The target is a type II toxin-antitoxin system RelE/ParE family toxin from Streptomycetaceae, or possibly one domain of it: MAGGGPGAGYSIEIGPEVREWLQQCPLPEYRAVERAADRLVEDGELLSFPLSSHLGGGLRELRVGPMRITYWLAPGRRAVLADGLP

The starting binder is an antibody Fv: VH: QVQLVQSGAEVKKPGSSVKVSCKASGGTISKYLISWVRQAPGQGLEWMGWIFSDVLFKNYAQKFQGRVIITADESSNTAYMELNSLKSEDTAVYYCAKTYSPKGSGNSSYGGFALDIWGQGTMVTVSS VL: DIVLTQTPLSLPVSLGDQASISCRSSQSLLDDDGNIILHWYLQKPGQSPKLLIYKTSNRASGVPDRFSGSGSGTDFTLKISRVEAEDLGVYFCSQLREDFPYTFGAGTKLELK

Structure prediction before any mutation:
């Protein structure tokens, strides 16, 4: 979700693999991912444990329950969510 | 300000279970990283585990893995800690505590996961 | 698990004394992001612990400036420049390094001589 106001945070870009997975996941898990993504919009590179961890090489992992969503922070304050594991 | 109010003291027999509640006021429990910490009489503090239910996160100390269940109920704004297979050495005061979140950040790591608001404690006595 | 060793375990003082409490960790508390996550709590008799110092040196809201924290790596110190009656109780250090469980020191009891 893109930031909406003055001094807005990151925008979220969802890759096709993550999008397909989100379309199939149960509502509670989807809502939890949505809440975690909202935190990523606000905090950007400062998002940290327990919601996020570094995987090395600029790659990061968003952590929501048992779910792991690989992402990186791209130029233009964009967070690109590329791959997910249940 | 946020307050955490815990359920009352309990006396239990070995082998039984206890479930302690921790109700928040002045805030929403699911938006906090809530820890459970216990203190046996005359002893120090022992972290048991924590929950951040907004993102389906919970983690238990290895010592309690398999015996402790930490949950939260958003509708009642209450966190719970259940400890099973009680032994006499589980006699302790049990606390819930909220992790510090710096004003406006929403991220507990900025405060280094310090426990800034504590419940009043719940004495659990396990005696045969 | 990271072990925090507090010294002394008991610290007898007179009101007005300067007091110094040590906390030593079994491993460096400097995490991969450069954070040092060491906190201090005071527990008065019959009360819940109260946060005094977070992240080594930051005083929590409402904590008097006679309390100060310092240290780095494995060695940390809490100082009280002038002990008052309300400062009596048990002081705990605590830590959370990213991959380790939250642990506490055994406590230092600050008490009157």
């Amino acid at each position: 979700m893109a930031g909406g106001g003055p001094g807005a945070g990151y925008s979220i870009e969802i890759g096709p693999e993550v999008r397909e997975w989100l379309q199939q996941c149960p509502l509670p898990e989807y809502r939890a991912v949505e809440r975690a993504a909202d935190r990523l919009v606000e905090d950007g590179e400062l998002l940290s444990f327990p919601l996020s961890s570094h995987l090395g090489g600029g790659l990061r992992e968003l952590r929501v329950g048992p779910m792991r969503i690989t992402y990186w922070l791209a130029p233009g304050r964009r967070a690109v969510l590329a791959d997910g594991l249940p | 300000q946020v307050q955490l109010v815990q359920s009352g003291a309990e006396v239990k027999k070995p082998g039984s279970s206890v479930k302690v509640s921790c109700k928040a006021s002045g805030g929403t429990i699911s938006k906090y990283l809530i820890s459970w910490v216990r203190q046996a009489p005359g002893q120090g503090l022992e972290w048991m585990g924590w929950i951040f239910s907004d993102v389906l996160f919970k983690n238990y100390a290895q010592k309690f893995q398999g015996r402790v269940i930490i949950t939260a109920d958003e509708s009642s704004n209450t966190a719970y800690m259940e400890l099973n297979s009680l032994k006499s050495e589980d006699t302790a005061v049990y606390y819930c505590a909220k992790t510090y979140s710096p004003k406006g950040s929403g991220n507990s790591s900025y405060g280094g996961f310090a426990l800034d608001i504590w419940g009043q404690g719940t004495m659990v006595t396990v005696s045969s | 698990d990271i072990v925090l060793t507090q010294t002394p375990l008991s610290l007898p003082v007179s009101l007005g004394d300067q007091a110094s409490i040590s906390c030593r960790s079994s491993q460096s508390l400097l995490d991969d992001d450069g954070n040092i996550i060491l906190h201090w709590y005071l527990q008065k008799p019959g009360q819940s612990p109260k946060l005094l110092i977070y992240k080594t040196s930051n005083r929590a809201s409402g904590v008097p400036d006679r309390f100060s924290g310092s240290g780095s790596g494995t060695d940390f110190t809490l100082k009280i420049s002038r002990v008052e009656a309300e400062d009596l109780g048990v002081y705990f250090c605590s830590q959370l390094r990213e991959d380790f469980p939250y642990t506490f020191g055994a406590g230092t009891k600050l008490e009157l001589k």

The site includes a helical stretch bearing Ala32, Arg35, Ala36 and Arg39, a largely nonpolar loop from Leu46 to Leu51, and nearby strands. Binder residues are marked VH or VL, all others are the target's, and numbering runs sequentially along each chain. All structures and binding effects here are predicted by computer, not measured in a laboratory. Each round mutates the template, meaning the best design so far, and is compared with it.

What does VH F52Y do in CDR-H2, where the phenylalanine lies against Arg39 and Leu51?

Result: Predicted binding is essentially unchanged, and the template stays. The tyrosine keeps the Leu51 contact and hydrogen-bonds to Arg39, apparently an even trade for the earlier packing against that arginine.

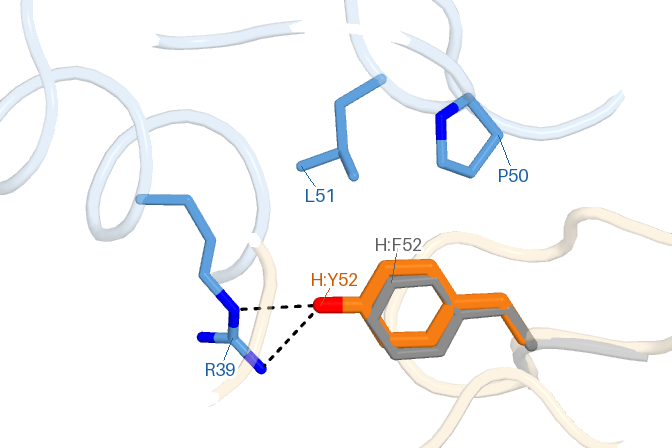
VH F52Y with Arg39, Pro50 and Leu51, showing the old side chain in gray, the new one in orange and target residues in blue. The close-ups each come from a single predicted structure, whose polar contacts are dashed; the description keeps to bonds found in a majority of the models.

How does VH Y110N fare in CDR-H3, where the tyrosine rests on Leu46?

Result: The calculation disfavors it, and it is dropped. The variant cannot be placed reliably on the target, so its contacts are unknown. A small polar amide is probably a poor substitute for a broad ring beside leucine.

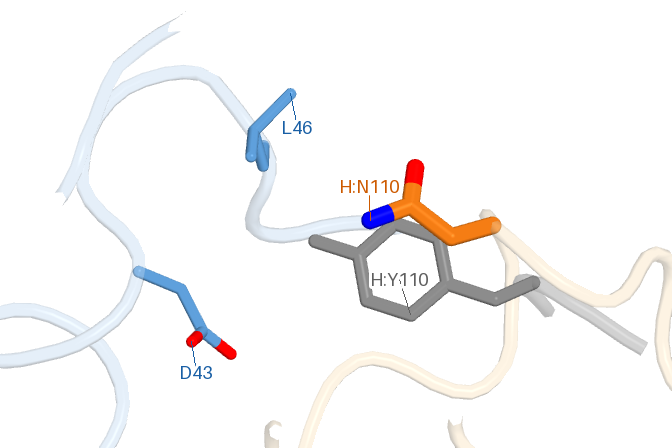
VH Y110N with Asp43 and Leu46.

What happens when VH F52Y, F57Y, S105Y and Y110K are combined? In the template, VH Phe52 contacts Arg39 and Leu51, VH Phe57 meets Pro50, VH Ser105 grazes Asp43, and VH Tyr110 sits on Leu46.

Result: Predicted binding is weaker, with no dependable pose, and the set is discarded. VH F52Y was neutral alone, and losing the VH Tyr110 ring again is a plausible cause, but no single mutation can be blamed.

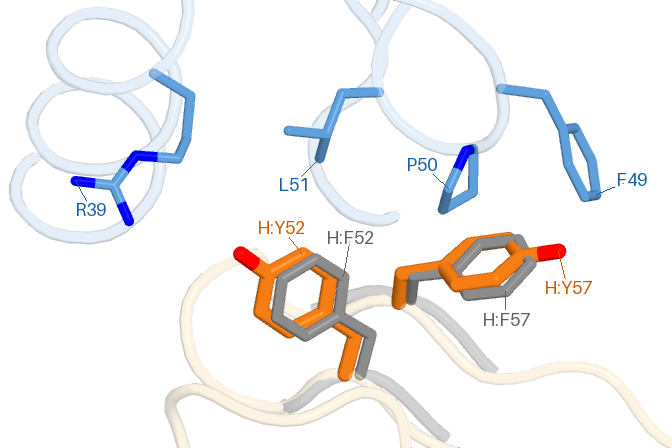
VH F52Y and F57Y with Arg39, Phe49, Pro50 and Leu51.

What about VH S105G, which removes a CDR-H3 side chain that only brushes Asp43?

Result: This is predicted to destabilize the complex, so the serine stays. The variant's placement is uncertain, and so faint a contact does not explain the loss. Glycine may leave the loop too flexible.

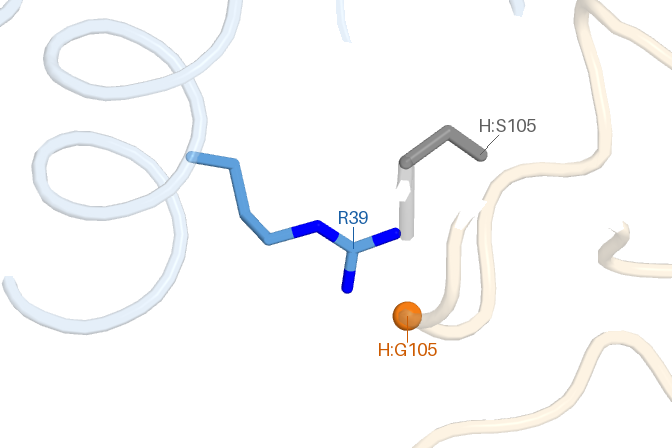
VH S105G, laid onto the earlier design's pose, with Arg39.

How does the interface respond to VH V55L? This CDR-H2 valine nestles against Ala36 and Leu51, and its backbone hydrogen-bonds to that of Gly65.

Result: Predicted binding is reduced, and the template is kept. No trustworthy pose emerges. Leucine is also nonpolar but branches farther from the backbone, so its shape may suit this spot less well.

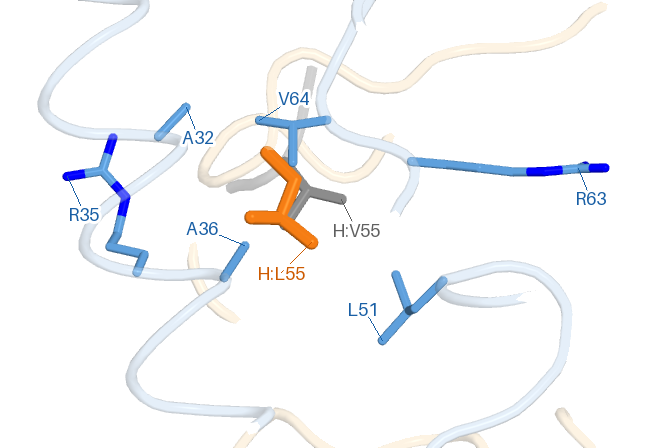
VH V55L with Ala32, Arg35, Ala36, Leu51, Arg63 and Val64.

What follows from VH F57L, at a CDR-H2 phenylalanine that leans on Pro50?

Result: Predicted binding is much stronger, and this becomes the template. The leucine retains Pro50 and also reaches Arg63, Val64 and Gly65. Meanwhile VH Trp50 shifts from Phe49 to Pro50, and VH Asn107 loses its hydrogen bond to the Leu46 backbone. The smaller, more pliable side chain probably lets CDR-H2 settle closer to the target's strand.

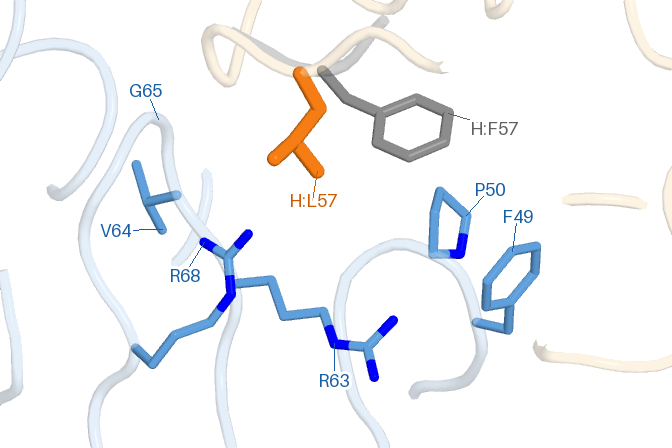
VH F57L with Phe49, Pro50, Arg63, Val64, Gly65 and Arg68.

What is the effect of VL D33E, which lengthens a CDR-L1 aspartate that hydrogen-bonds to His54?

Result: The calculation shows no clear preference, so the aspartate remains. Glutamate makes the same hydrogen bond, suggesting that either length of acid can reach the histidine.

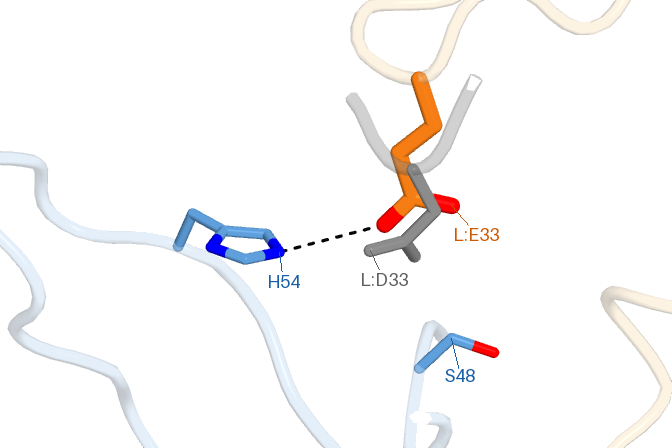
VL D33E with Ser48 and His54.

And VL D33S, which gives that same partner of His54 a short, neutral side chain?

Result: Predicted binding is again about the same, and the template stands. The serine has no lasting contact with the target, so the hydrogen bond seems to contribute little, perhaps because water can replace it.

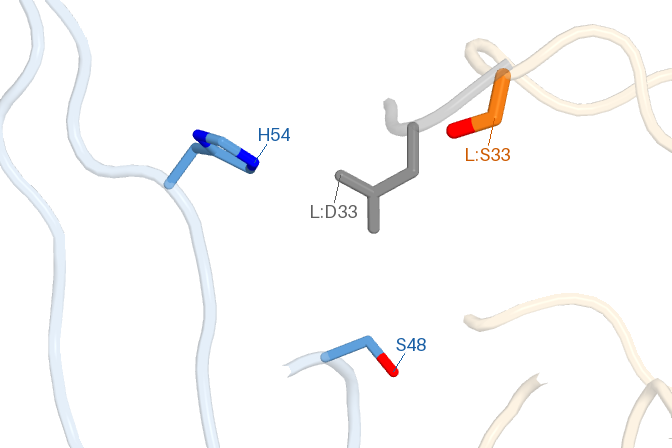
VL D33S with Ser48 and His54.

What do VH K31L and D54N do together with VL D32F and E98D? VH Lys31 skims Arg35 and Arg39. VH Asp54 forms salt bridges with both, and also lies against Arg35 with a backbone hydrogen bond to it. VL Asp32 has no consistent contact, and VL Glu98 touches Phe49.

Result: The set is strongly disfavored by the calculation and is rejected. Its pose is too uncertain to read. Neutralizing VH Asp54 would remove the charge pairing with the arginines, a reasonable suspect, although that mutation is not tested alone.

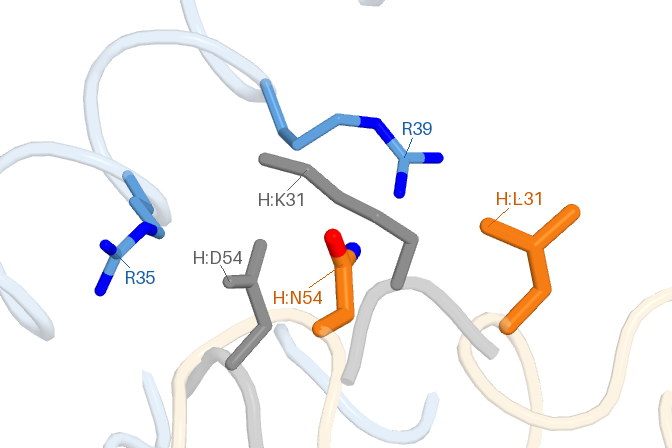
VH D54N and K31L with Arg35 and Arg39.

How does VH S109G compare, at a CDR-H3 serine now in only glancing contact with Asp43?

Result: Predicted binding hardly moves, and the serine is retained. The glycine makes no persistent contact, so this side chain appears dispensable in the current template.

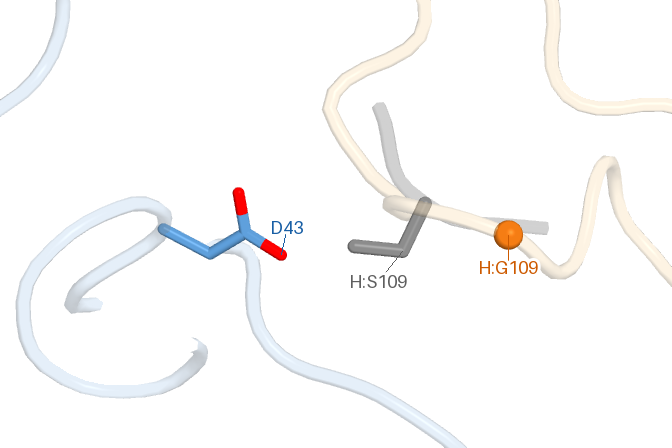
VH S109G with Asp43.

What comes of VH F52L, which replaces the ring lying against Arg39 and Leu51 with an aliphatic group?

Result: Predicted binding is more or less unchanged, and the mutation is not adopted. Leucine keeps only the Leu51 contact, and VH Asp54 loses its salt bridge to Arg35. However, VH Lys31 gains a backbone hydrogen bond to Arg39, and VH Val55 now touches Arg35. These shifts may cancel; as with tyrosine, the position seems accommodating.

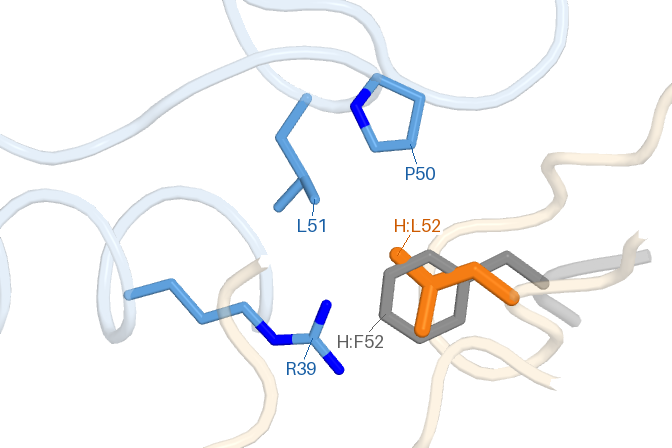
VH F52L with Arg39, Pro50 and Leu51.

What about VH K31E, a charge reversal in CDR-H1 where the lysine just brushes Arg35 and Arg39?

Result: The calculation rates it level with the template, which stays. The glutamate merely grazes Arg39 and forms no salt bridge. A complementary charge probably achieves little from the fringe of the site.

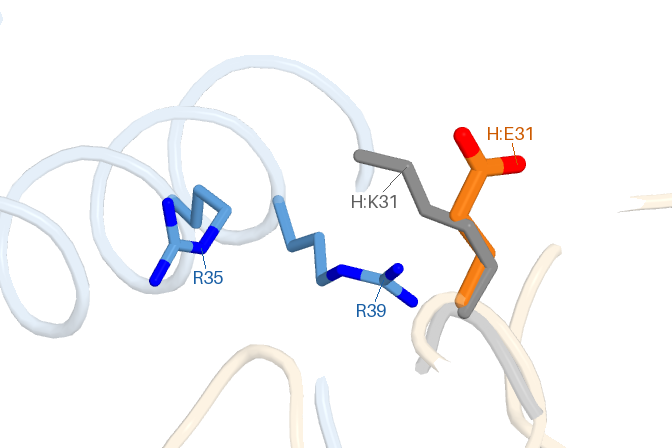
VH K31E with Arg35 and Arg39.

What happens with VH S108Y, which puts a large ring on a CDR-H3 serine that scarcely reaches Asp43?

Result: No clear change in binding is predicted, so it is left out. The tyrosine lies on Pro50 and makes a backbone hydrogen bond to Ser48. VH Ser109 gains such a bond too, and VH Trp50 regains Phe49. These additions do not explain the flat outcome, though rearranging the loop may carry a cost.

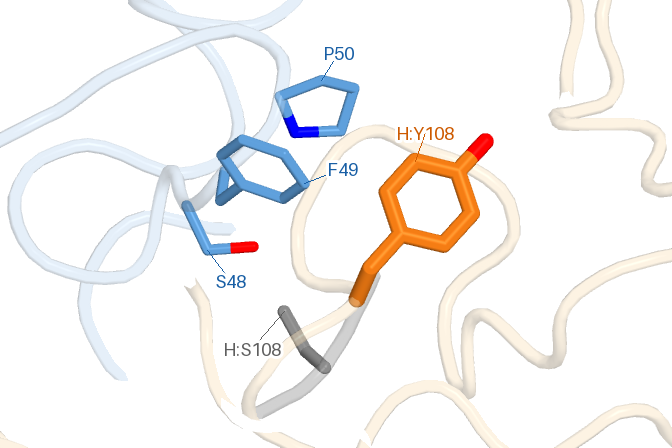
VH S108Y with Ser48, Phe49 and Pro50, the old binder laid onto the new pose.

How does VH L56H fare? This CDR-H2 leucine sits against Glu29 and Ala32, with a backbone hydrogen bond to the backbone of Gly65.

Result: Predicted binding is far weaker, and the leucine stays. Histidine preserves the backbone bond and the Ala32 contact while exchanging Glu29 for Pro28. That modest shift hardly accounts for so large a loss, but a rigid, polar ring may cover the helix less well than leucine.

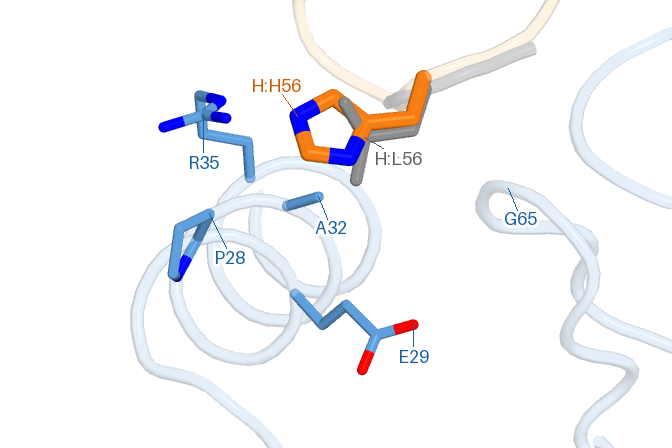
VH L56H with Pro28, Glu29, Ala32, Arg35 and Gly65.

What does the same substitution do in CDR-L3, as VL L96H, where the leucine contacts Phe49?

Result: Predicted binding is effectively unaltered, and the template is kept. Histidine also touches Phe49, and ring-to-ring contact may be an adequate stand-in for leucine here.

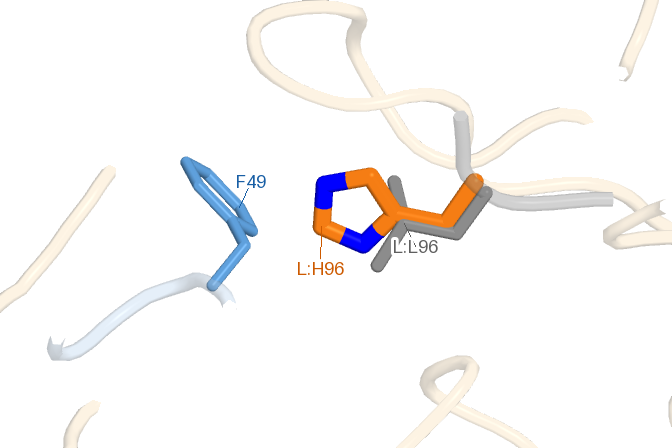
VL L96H with Phe49.

What is the joint effect of VH P102G and VL D33E, T56V and Y102I? VL Asp33 hydrogen-bonds to His54, while VH Pro102 in CDR-H3, VL Thr56 in CDR-L2 and VL Tyr102 in CDR-L3 have no regular contact with the target.

Result: The combination is predicted to stabilize the complex, and all four mutations enter the template. VL Glu33 rests against His54 without the hydrogen bond, and the other three new residues still make no stable contact. VH Ser109 now touches Asp43 and hydrogen-bonds to the backbones of Leu46 and Ser48, while VH Phe52 loses Leu51 and VH Leu57 loses Pro50. An indirect reshaping of CDR-H3 is plausible. VL D33E was neutral alone, and no individual mutation can be credited.

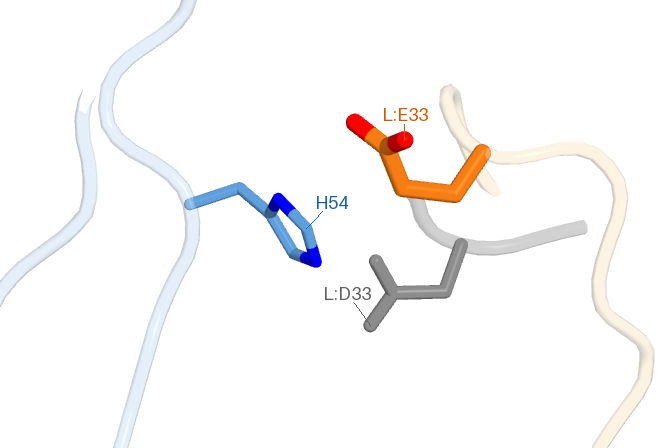
VL D33E with His54, the old binder laid onto the new pose.

What does VH V55F do, at the valine that contacts Ala36 and Leu51 and bonds to Gly65 through the backbone?

Result: Predicted binding is improved, and the variant becomes the template. The phenylalanine keeps those interactions and extends to Arg35 and Arg39. VH Phe52 moves from Arg39 to Pro50, and hydrogen bonds form from VH Tyr110 to Arg39 and from VL Glu33 to His54. VH Asp54 gives up its Arg39 salt bridge, and VH Ser109 its packing against Asp43. Since leucine was disfavored here, albeit in an earlier template, size alone is an unlikely explanation. A flat ring may fit along the arginine side chains in a way that a branched one cannot.

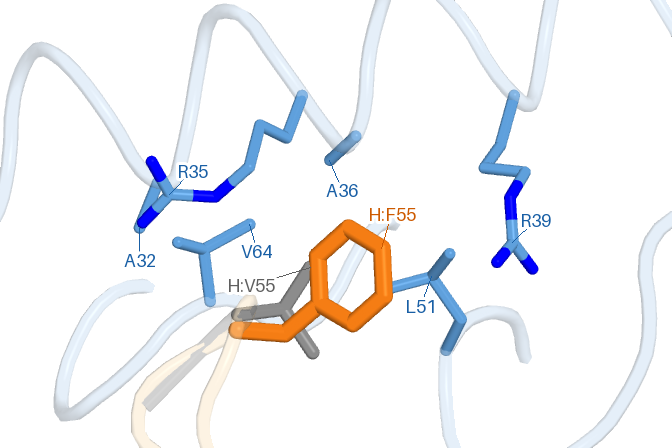
VH V55F with Ala32, Arg35, Ala36, Arg39, Leu51 and Val64.

The best design overall carries VH V55F, F57L and P102G with VL D33E, T56V and Y102I. Its predicted binding is much stronger than that of the starting antibody, and its interface is modelled with confidence: VH: QVQLVQSGAEVKKPGSSVKVSCKASGGTISKYLISWVRQAPGQGLEWMGWIFSDFLLKNYAQKFQGRVIITADESSNTAYMELNSLKSEDTAVYYCAKTYSGKGSGNSSYGGFALDIWGQGTMVTVSS VL: DIVLTQTPLSLPVSLGDQASISCRSSQSLLDDEGNIILHWYLQKPGQSPKLLIYKVSNRASGVPDRFSGSGSGTDFTLKISRVEAEDLGVYFCSQLREDFPITFGAGTKLELK

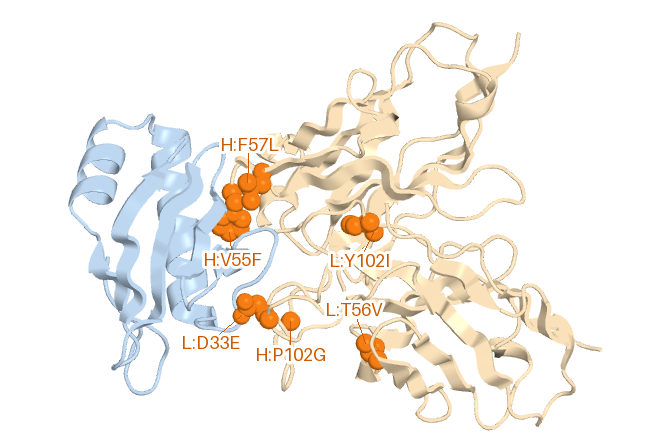
The whole final complex, with the target in pale blue, the binder in pale orange and the side chains that differ from the start as orange spheres.

What, then, does this target want from a binder? The predictions favor a closely fitted, nonpolar CDR-H2: phenylalanine at VH 55 against Arg35, Ala36, Arg39 and Leu51, leucine at VH 56 against Glu29 and Ala32, and leucine at VH 57 against Pro50, Arg63 and Val64. A backbone hydrogen bond ties this loop to Gly65. They also favor keeping the ring of VH Tyr110, which ends up against Arg39, Pro50 and Leu51.

In the final model, aromatic and aliphatic side chains cover Phe49 and Pro50, among them VH Leu33, Trp50, Phe52 and Phe113 and VL Leu96. Polar contacts surround this patch: VH Asp54 pairs with Arg35, VH Lys103 with Asp43, VH Ser109 with Asp43 and the backbones of Leu46 and Ser48, and VL Glu98 with Ser53. These are sensible to preserve, though most are not tested individually. VH 31, 52, 108 and 109 and VL 33 and 96 tolerate the single mutations tried in earlier templates.

The calculations argue against histidine at VH 56, leucine at VH 55, asparagine at VH 110, glycine at VH 105 and, less certainly, loss of the charge at VH 54. Here they tend to reward side-chain shape more than an added hydrogen bond or a peripheral charge.